# Antibody mutations at the surface of a Leptospira leucine-rich repeat protein

The target is a leucine-rich repeat protein from Leptospira kirschneri.

Target sequence: MTRIPNIRSLDGLSLCSSLLDLRVDSCKKIISLNGIENCIALNILSMIGLKLESLEPIRNLKRLEYVVFAGGTRISNRVDVLYNLPLLRELIVPKHAHLDLSRFPEGCNVRVVN

Starting antibody Fv, with heavy (HC) and light (LC) chains each numbered sequentially: VH: EVQLVESGGGLVQPKGSLKLSCAASGFTFGYRQMNWVRQAPGKGLEWVARIYSEFMESVTYYADSVKDRFTISRDDSQSMLYLQMNNLKTEDTAMYYCVRSNSAYWGQGTSVTVSS VL: DIQMTQSPASLSASVGETVTITCRASGNKIKWVAWFQQKQGKSPQLLVYNTSYLADGVPSRFSGSGSGTQYSLKINSLQPEDFGSYYCQHTGRGGDTFGGGTKLEIK

Folding the sequences together gives this model.
Amino acid sequence: MTRIPNIRSLDGLSLCSSLLDLRVDSCKKIISLNGIENCIALNILSMIGLKLESLEPIRNLKRLEYVVFAGGTRISNRVDVLYNLPLLRELIVPKHAHLDLSRFPEGCNVRVVN
Amino acid sequence: EVQLVESGGGLVQPKGSLKLSCAASGFTFGYRQMNWVRQAPGKGLEWVARIYSEFMESVTYYADSVKDRFTISRDDSQSMLYLQMNNLKTEDTAMYYCVRSNSAYWGQGTSVTVSS
Amino acid sequence: DIQMTQSPASLSASVGETVTITCRASGNKIKWVAWFQQKQGKSPQLLVYNTSYLADGVPSRFSGSGSGTQYSLKINSLQPEDFGSYYCQHTGRGGDTFGGGTKLEIK
């Protein structure tokens, strides 16, 4: 597992194509996941204490199985990319994301947190 | 490289007990949901039990056929999955597989025979 | 609970033929269906996940399709290594359901 604490963006992840597990944990709120598009093998993404404008950078991370928003992480109201992750099995999202849970298959366990 | 290696199978009498183990390597074990799947000789696949990742506090689910007799558990610090099987019946005779989430990774199986 | 009714139970075919195996799912909920190949004496291997996505290393002659209650695995141009048993699977939050299996034999 690779941790990237206390940074504002992910632009430095240029050589992450073999990365499987990523935890982004910041005392300063990260506002962008730009750079993560290159982590094409990523299975697990944990986002802790972030303030995100968009989830668009994860759109093509088709191997994601576990996506976790924790530590007061906030996202925009539009999270439509999550519906199209073909291996997604566990998702922890904040209540303000307003997900339509019926758009997930029965095998995807979605937990909504405050 | 992902590896799952089951052990603990064997011959046991009806109403007996047996504990299966699965040693996992090559991935972050605590972050994956894990399953036991079994296959009786000459028969199809039957899901037995699931334990979710630590993200879901390792909650467990069981097939009706084994509920209250089998207990799935995990030791994330040792990367081990377990299946405690109590009050065994002849119908529990099968090859038991350890399976990681999304079923892309299966162990080689461990054989359990319940016979008097 | 989602039930998966797989057909046919057995199928004979020659190398080079194209075959289709089907699963009918109970209920109308959105389903992610997977397909597995199992050779005698071996563990099952994933072929297709989420209805139509090929697993890593699986030849492109395999394809999955379906929606609603009907799902199919198609194998184009059968090869000698394709003979064995095939299973469909639905994964639910509280458990999995496998189809009854299809034994594919060389003619």

All structures and binding effects described here are computed predictions rather than experimental measurements.

## HC Met56 to His, LC Lys29 to Arg, LC Tyr49 to Phe

In the starting design, the initial reference, HC Met56 lies against target Glu90, Asn109 and Arg111. LC Lys29 grazes target Glu106, and framework residue LC Tyr49 rests on target Pro86 and Leu87. Introduced together, these mutations are a large predicted setback for binding. The mutant has no reliable bound model, so the cause cannot be traced.

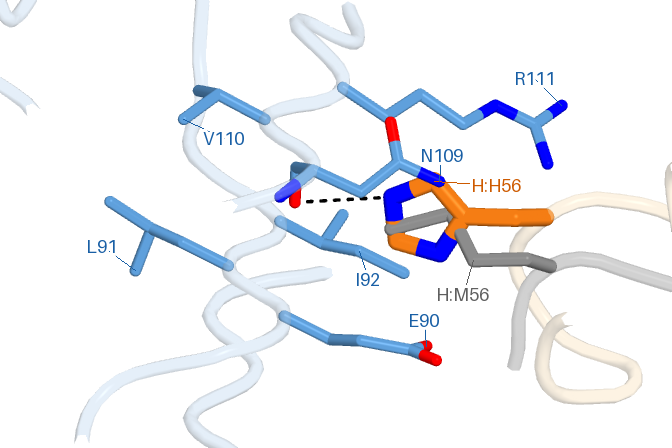
HC Met56 to His near target Glu90, Asn109 and Arg111, with the old side chain gray, the new one orange and the target blue. Here and below, any dashes link polar atoms that lie close in one sampled model; the text goes by what most predictions agree on, which may be fewer bonds.

## HC Asn102 to Ser

HC Asn102, in CDR-H3, hydrogen-bonds to the backbone of target Leu87 and touches Leu87 and Arg89. Against the reference, serine is predicted to make a better binder. It contacts target Glu65 and hydrogen-bonds to Arg89, while HC Gln33 gains packing against target Tyr66 and Glu90. A shorter polar side chain probably lets the neighboring loops settle closer. This mutant becomes the reference.

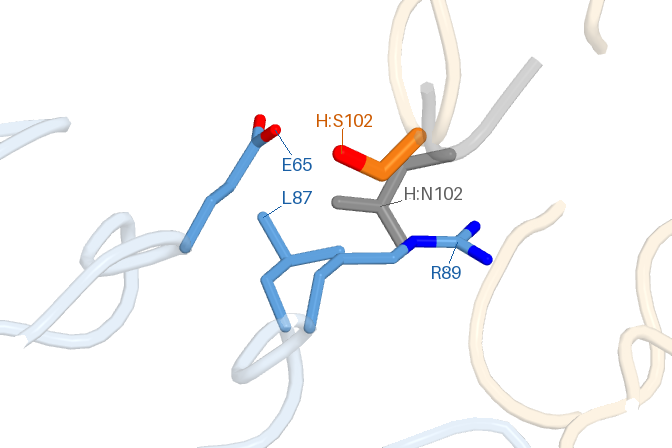
HC Asn102 to Ser beside target Glu65, Leu87 and Arg89.

## LC Ala55 to Glu, LC Gly92 to Thr

LC Ala55, in CDR-L2, has no lasting target contact, and LC Gly92, in CDR-L3, only brushes target Glu106 and Gly107. The pair produces tighter predicted binding. The glutamate forms a salt bridge with target Arg63, and the threonine packs against Glu106. Either added charge pairing or added contact surface could explain the gain. Both mutations enter the reference.

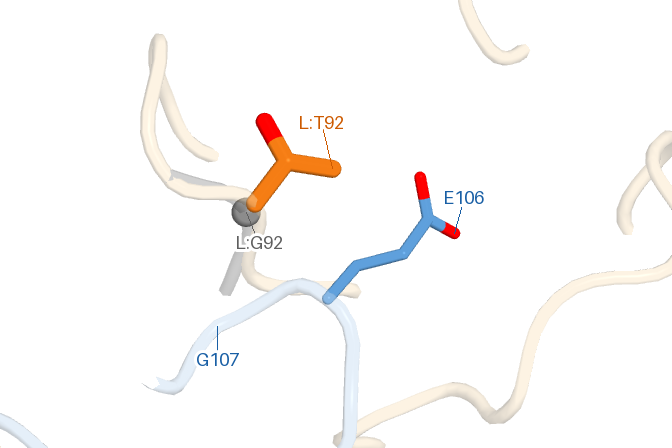
LC Gly92 to Thr beside target Glu106 and Gly107.

## HC Ser53 to Tyr, HC Phe55 to Tyr

In CDR-H2, HC Ser53 hydrogen-bonds to target Glu90 through both backbone and side chain. HC Phe55 covers target Ile44, Tyr66 and Val68, and its backbone bonds to Arg111. Predicted binding after these mutations is much weaker. No dependable pose emerges, though a ring replacing the small serine could plausibly crowd Glu90. The reference stands.

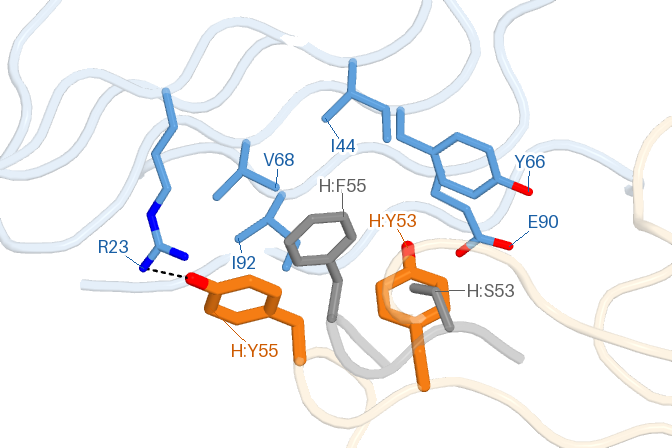
HC Ser53 to Tyr and HC Phe55 to Tyr near target Ile44, Tyr66, Val68 and Glu90.

## LC Lys29 to Arg, LC Tyr49 to His

In the current reference, LC Lys29 leans on target Glu106 and LC Tyr49 on target Leu87. With both mutations present, the antibody's hold is expected to loosen. The histidine still meets Leu87, but the arginine finds no steady partner despite keeping the positive charge. That loss, or a smaller, more polar ring against leucine, may outweigh a salt bridge gained between HC Arg32 and target Glu65. Neither mutation is kept.

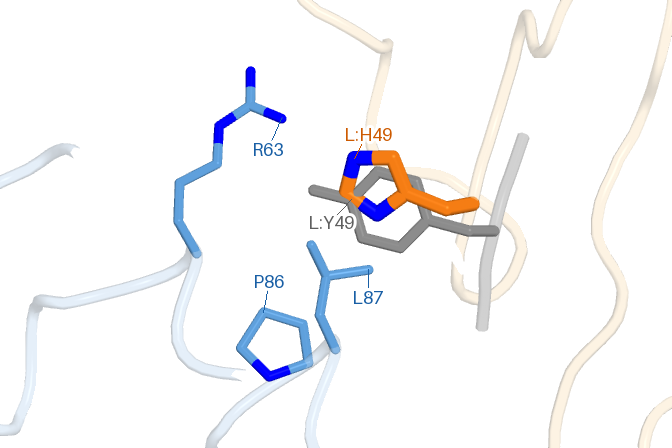
LC Tyr49 to His near target Arg63, Pro86 and Leu87.

## HC Glu57 to His, HC Arg100 to Asn

HC Glu57 makes only glancing contact with target Arg111, as does HC Arg100 with target Asn43 and Glu65. Set beside the reference, the mutant is predicted to bind more weakly. The histidine hydrogen-bonds to Arg111, the asparagine disengages, and HC Gln33 loses its hydrogen bond to target Glu90. Each mutation removes a charge complementary to the nearby target surface, which may matter even without close contact. Both are dropped.

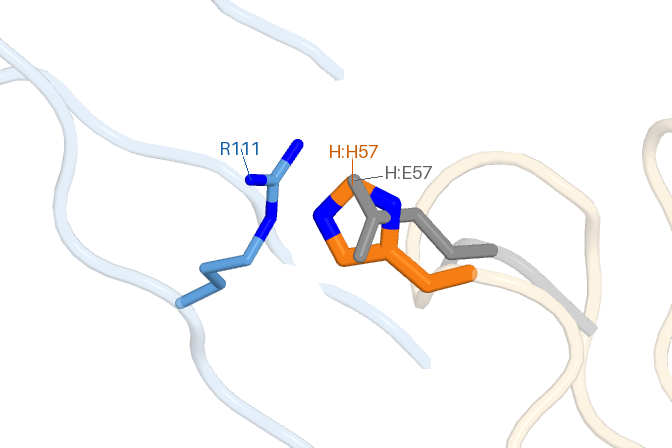
HC Glu57 to His beside target Arg111.

## HC Ser53 to Asp, LC Asn50 to Val, LC Tyr53 to Thr

HC Ser53 hydrogen-bonds to target Glu90. In CDR-L2, LC Asn50 and LC Tyr53 rest on target Pro86, the asparagine also bonding to its backbone. In this antibody, the combination is a severe setback for predicted binding. Without a trustworthy pose, repulsion between the aspartate and Glu90 and poorer coverage of Pro86 remain conjectures. The reference is unchanged.

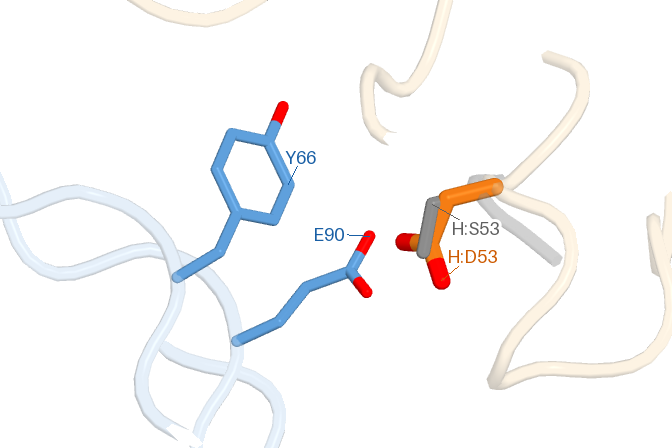
HC Ser53 to Asp, overlaid on the earlier design's pose, near target Tyr66 and Glu90.

## HC Met56 to Thr, LC Arg93 to Asn

HC Met56 spans target Glu90, Asn109 and Arg111. LC Arg93 touches target Asn109 and makes a backbone-to-backbone hydrogen bond with Glu106. These mutations are predicted to leave a poorer binder than the reference. The asparagine adds hydrogen bonds to the target backbone and the threonine bonds to Glu90, but the methionine's packing disappears, along with the backbone bond from HC Ser53 to Glu90. The new polar contacts apparently fail to repay these losses, and the mutant is set aside.

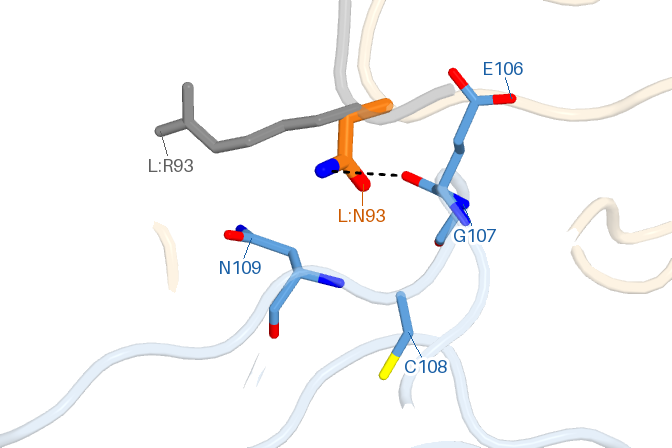
LC Arg93 to Asn beside target Glu106, Gly107 and Asn109.

## HC Tyr31 to Val, LC Ile30 to Thr

HC Tyr31, in CDR-H1, packs against target Met1 and Ile44. LC Ile30, in CDR-L1, contacts target Arg103 and Pro105 and pairs its backbone with that of Glu106. The result is far weaker computed binding. The valine reaches only Ile44, the threonine loses steady contact, and LC Thr91 gives up a backbone bond to target Gly107. Shrinking both side chains probably loosens separate edges of the interface at once. The reference stays.

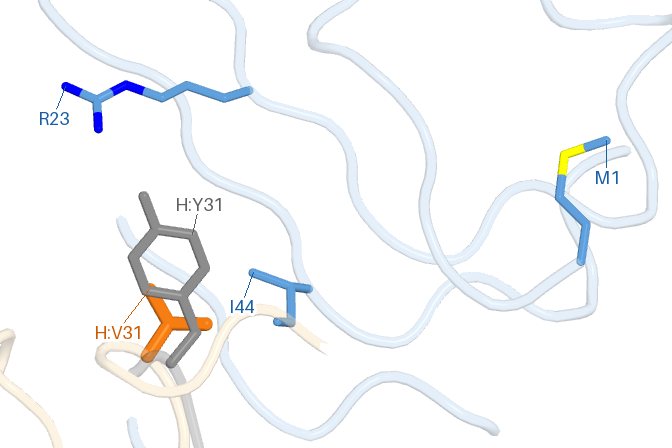
HC Tyr31 to Val near target Met1, Arg23 and Ile44.

## LC Lys29 to His, LC Trp32 to Val

LC Lys29 touches target Glu106, while LC Trp32 lies against target Leu87 and Pro105 and hydrogen-bonds to the backbone of Pro86. Modelled binding after these mutations is weaker. Both new residues merely skim Glu106, and LC Ile30 loses its backbone bond there. Valine has neither the indole's breadth nor its hydrogen-bond donor, a likely contributor. Neither mutation is retained.

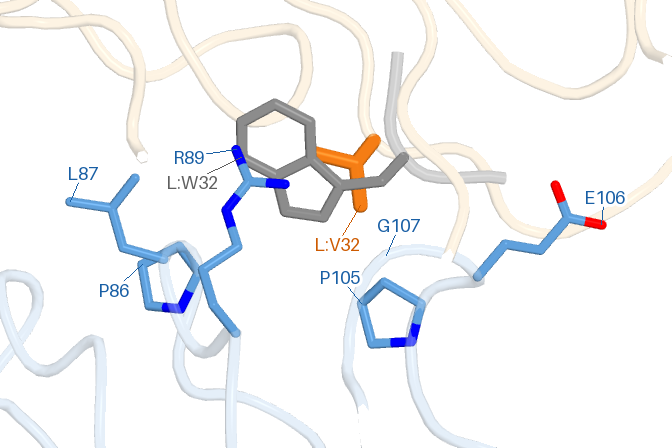
LC Trp32 to Val near target Pro86, Leu87, Pro105 and Glu106.

## HC Arg32 to Met, HC Arg100 to His

HC Arg32 forms a salt bridge with target Asp21, hydrogen-bonds to Asn43 and packs against Ile44 and Tyr66. HC Arg100 sits loosely by target Asn43 and Glu65. With both replaced, the predicted hold loosens sharply. The methionine only packs on Asn43 and Ile44, the histidine scarcely reaches Glu65, and HC Gln33 loses hydrogen bonds to target Tyr66 and Glu90. Removing both positive charges near these acidic residues may be responsible. The mutant is discarded.

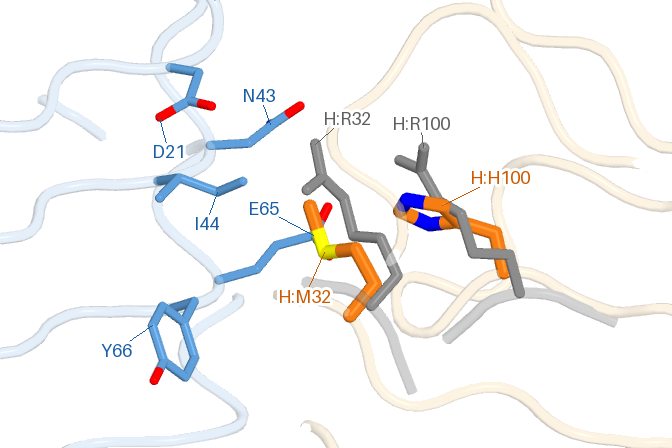
HC Arg32 to Met and HC Arg100 to His near target Asp21, Asn43, Ile44 and Glu65.

## HC Arg32 to Asn, HC Phe55 to Tyr, LC Arg93 to Trp

HC Arg32 engages target Asp21, Asn43, Ile44 and Tyr66. HC Phe55 covers target Ile44, Tyr66 and Val68, and LC Arg93 meets target Glu106 and Asn109. Compared with the reference, this mutant is predicted to bind far more weakly. No credible pose is available to explain why. Tyrosine at HC 55 has now accompanied this outcome twice, though never alone. The reference remains.

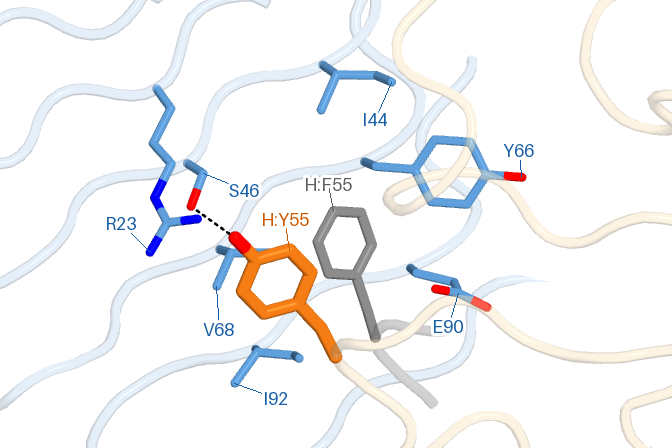
HC Phe55 to Tyr near target Ile44, Tyr66, Val68 and Ile92.

## HC Gln33 to Leu, HC Phe55 to Gly, LC Gly94 to Ser

HC Gln33 contacts target Tyr66, Arg89 and Glu90, hydrogen-bonding to Tyr66 and Glu90. HC Phe55 supplies its ring packing and a backbone bond to target Arg111, while LC Gly94 has no steady contact. Introduced together, the mutations are a predicted improvement for binding.

The leucine packs along Arg89 and Glu90, with a backbone bond to Glu90. The glycine preserves the bond to Arg111, and the serine stays clear of the target. HC Tyr31 now reaches target Tyr66, and HC Arg32 pairs with target Glu65. Removing the ring may let CDR-H1 reseat, although no mutation can be credited individually. All three join the reference.

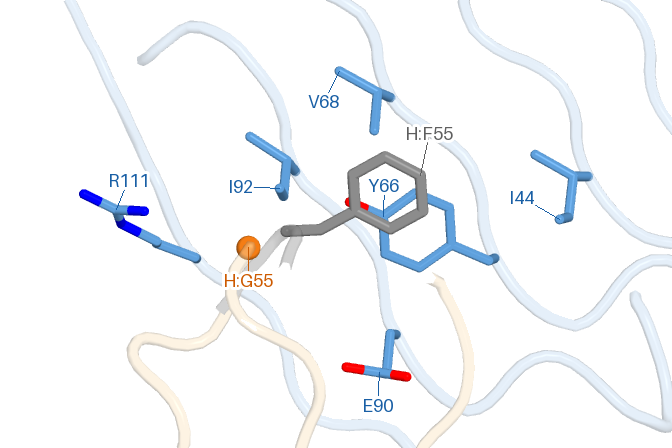
HC Phe55 to Gly near target Ile44, Tyr66, Val68 and Arg111.

## HC Arg32 to Ile, HC Met56 to Leu

HC Arg32 now engages target Asn43, Ile44 and Glu65, and HC Met56 touches target Glu90, Leu91, Asn109 and Arg111. The mutations are predicted to leave the binder about as good as the reference. The isoleucine keeps only Ile44, while the leucine preserves most of the methionine's packing and reaches target Ile92. The arginine therefore seems dispensable here, unless the leucine offsets its loss. The reference is kept.

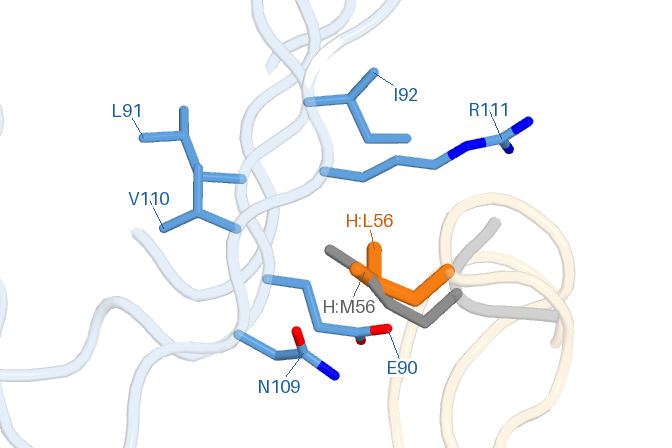
HC Met56 to Leu beside target Glu90, Ile92, Asn109 and Arg111.

## HC Thr28 to Gln

HC Thr28, in CDR-H1, hydrogen-bonds to target Asp21. The mutation produces essentially unaltered predicted binding. Glutamine trades that bond for packing against target Ile44, suggesting that the two contacts are of similar value. Threonine stays.

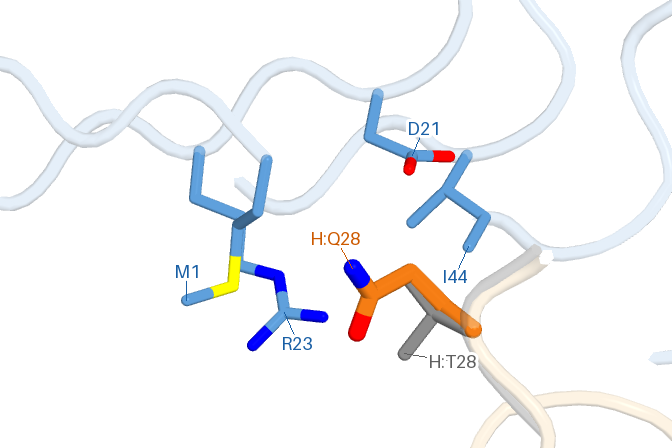
HC Thr28 to Gln near target Asp21 and Ile44.

## HC Thr28 to His, HC Leu33 to Trp

HC Thr28 bonds to target Asp21, and HC Leu33 lies along target Arg89 and Glu90. Predicted binding after these mutations is much weaker. The histidine bonds to both Asp21 and the backbone of target Met1. The tryptophan keeps the backbone bond to Glu90 but no longer packs against it, and HC Ser53 loses its own backbone bond there. The indole may be too bulky for this central position. Neither mutation is adopted.

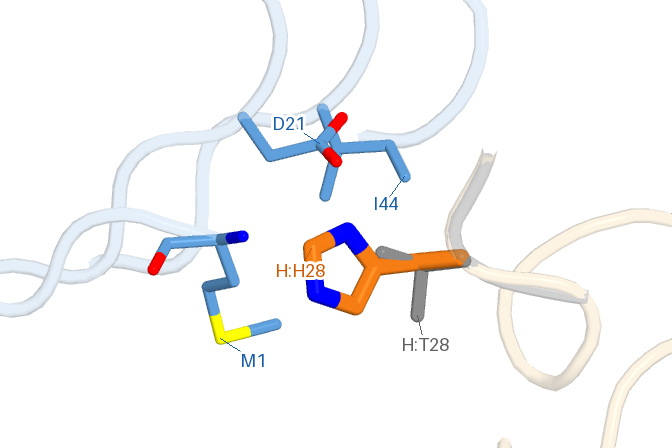
HC Thr28 to His beside target Met1, Asp21 and Ile44.

## The resulting antibody

The best design carries HC Gln33 to Leu, Phe55 to Gly and Asn102 to Ser, with LC Ala55 to Glu, Gly92 to Thr and Gly94 to Ser. It is predicted to bind far better than the starting antibody, and its interface is modelled with confidence.

Final sequence: VH: EVQLVESGGGLVQPKGSLKLSCAASGFTFGYRLMNWVRQAPGKGLEWVARIYSEGMESVTYYADSVKDRFTISRDDSQSMLYLQMNNLKTEDTAMYYCVRSSSAYWGQGTSVTVSS VL: DIQMTQSPASLSASVGETVTITCRASGNKIKWVAWFQQKQGKSPQLLVYNTSYLEDGVPSRFSGSGSGTQYSLKINSLQPEDFGSYYCQHTTRSGDTFGGGTKLEIK

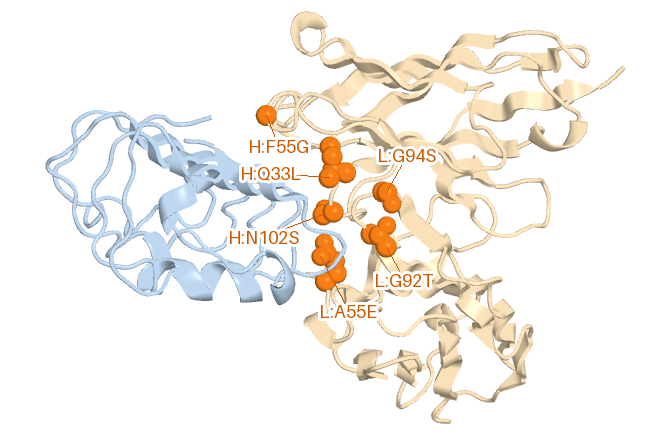
The final complex, with the target pale blue, the antibody pale orange and side chains that differ from the start as orange spheres.

## What the target favors

The predictions favor a close fit around target Glu65, Arg89 and Glu90: serine at HC 53 and HC 102, leucine at HC 33, and methionine or leucine at HC 56. Only the gain from HC Ser102 is isolated by a single mutant. Glycine serves at HC 55, where a backbone bond to target Arg111 persists without a ring.

Around this center, the models favor aromatic cover, with HC Tyr31 on target Met1, Ile44 and Tyr66, and LC Trp32, Tyr49 and Tyr53 on the patch formed by target Pro86, Leu87 and Pro105. LC Thr92 and the backbone of LC Arg93 hold target Glu106. Complementary charges pair HC Arg100 with target Glu65, HC Glu57 with target Arg111, and LC Glu55 with target Arg63. HC 28 accepts glutamine, and HC 32 accepts isoleucine alongside HC Leu56.

On the evidence of combined mutations, the predictions disfavor bulk or negative charge at HC 53, tryptophan at HC 33, tyrosine at HC 55, polar replacements at HC 56, shrinking the aromatic side chains, and removing the charge at HC 100. Extra hydrogen bonds do not by themselves improve predicted binding when the fit around target Glu90 suffers.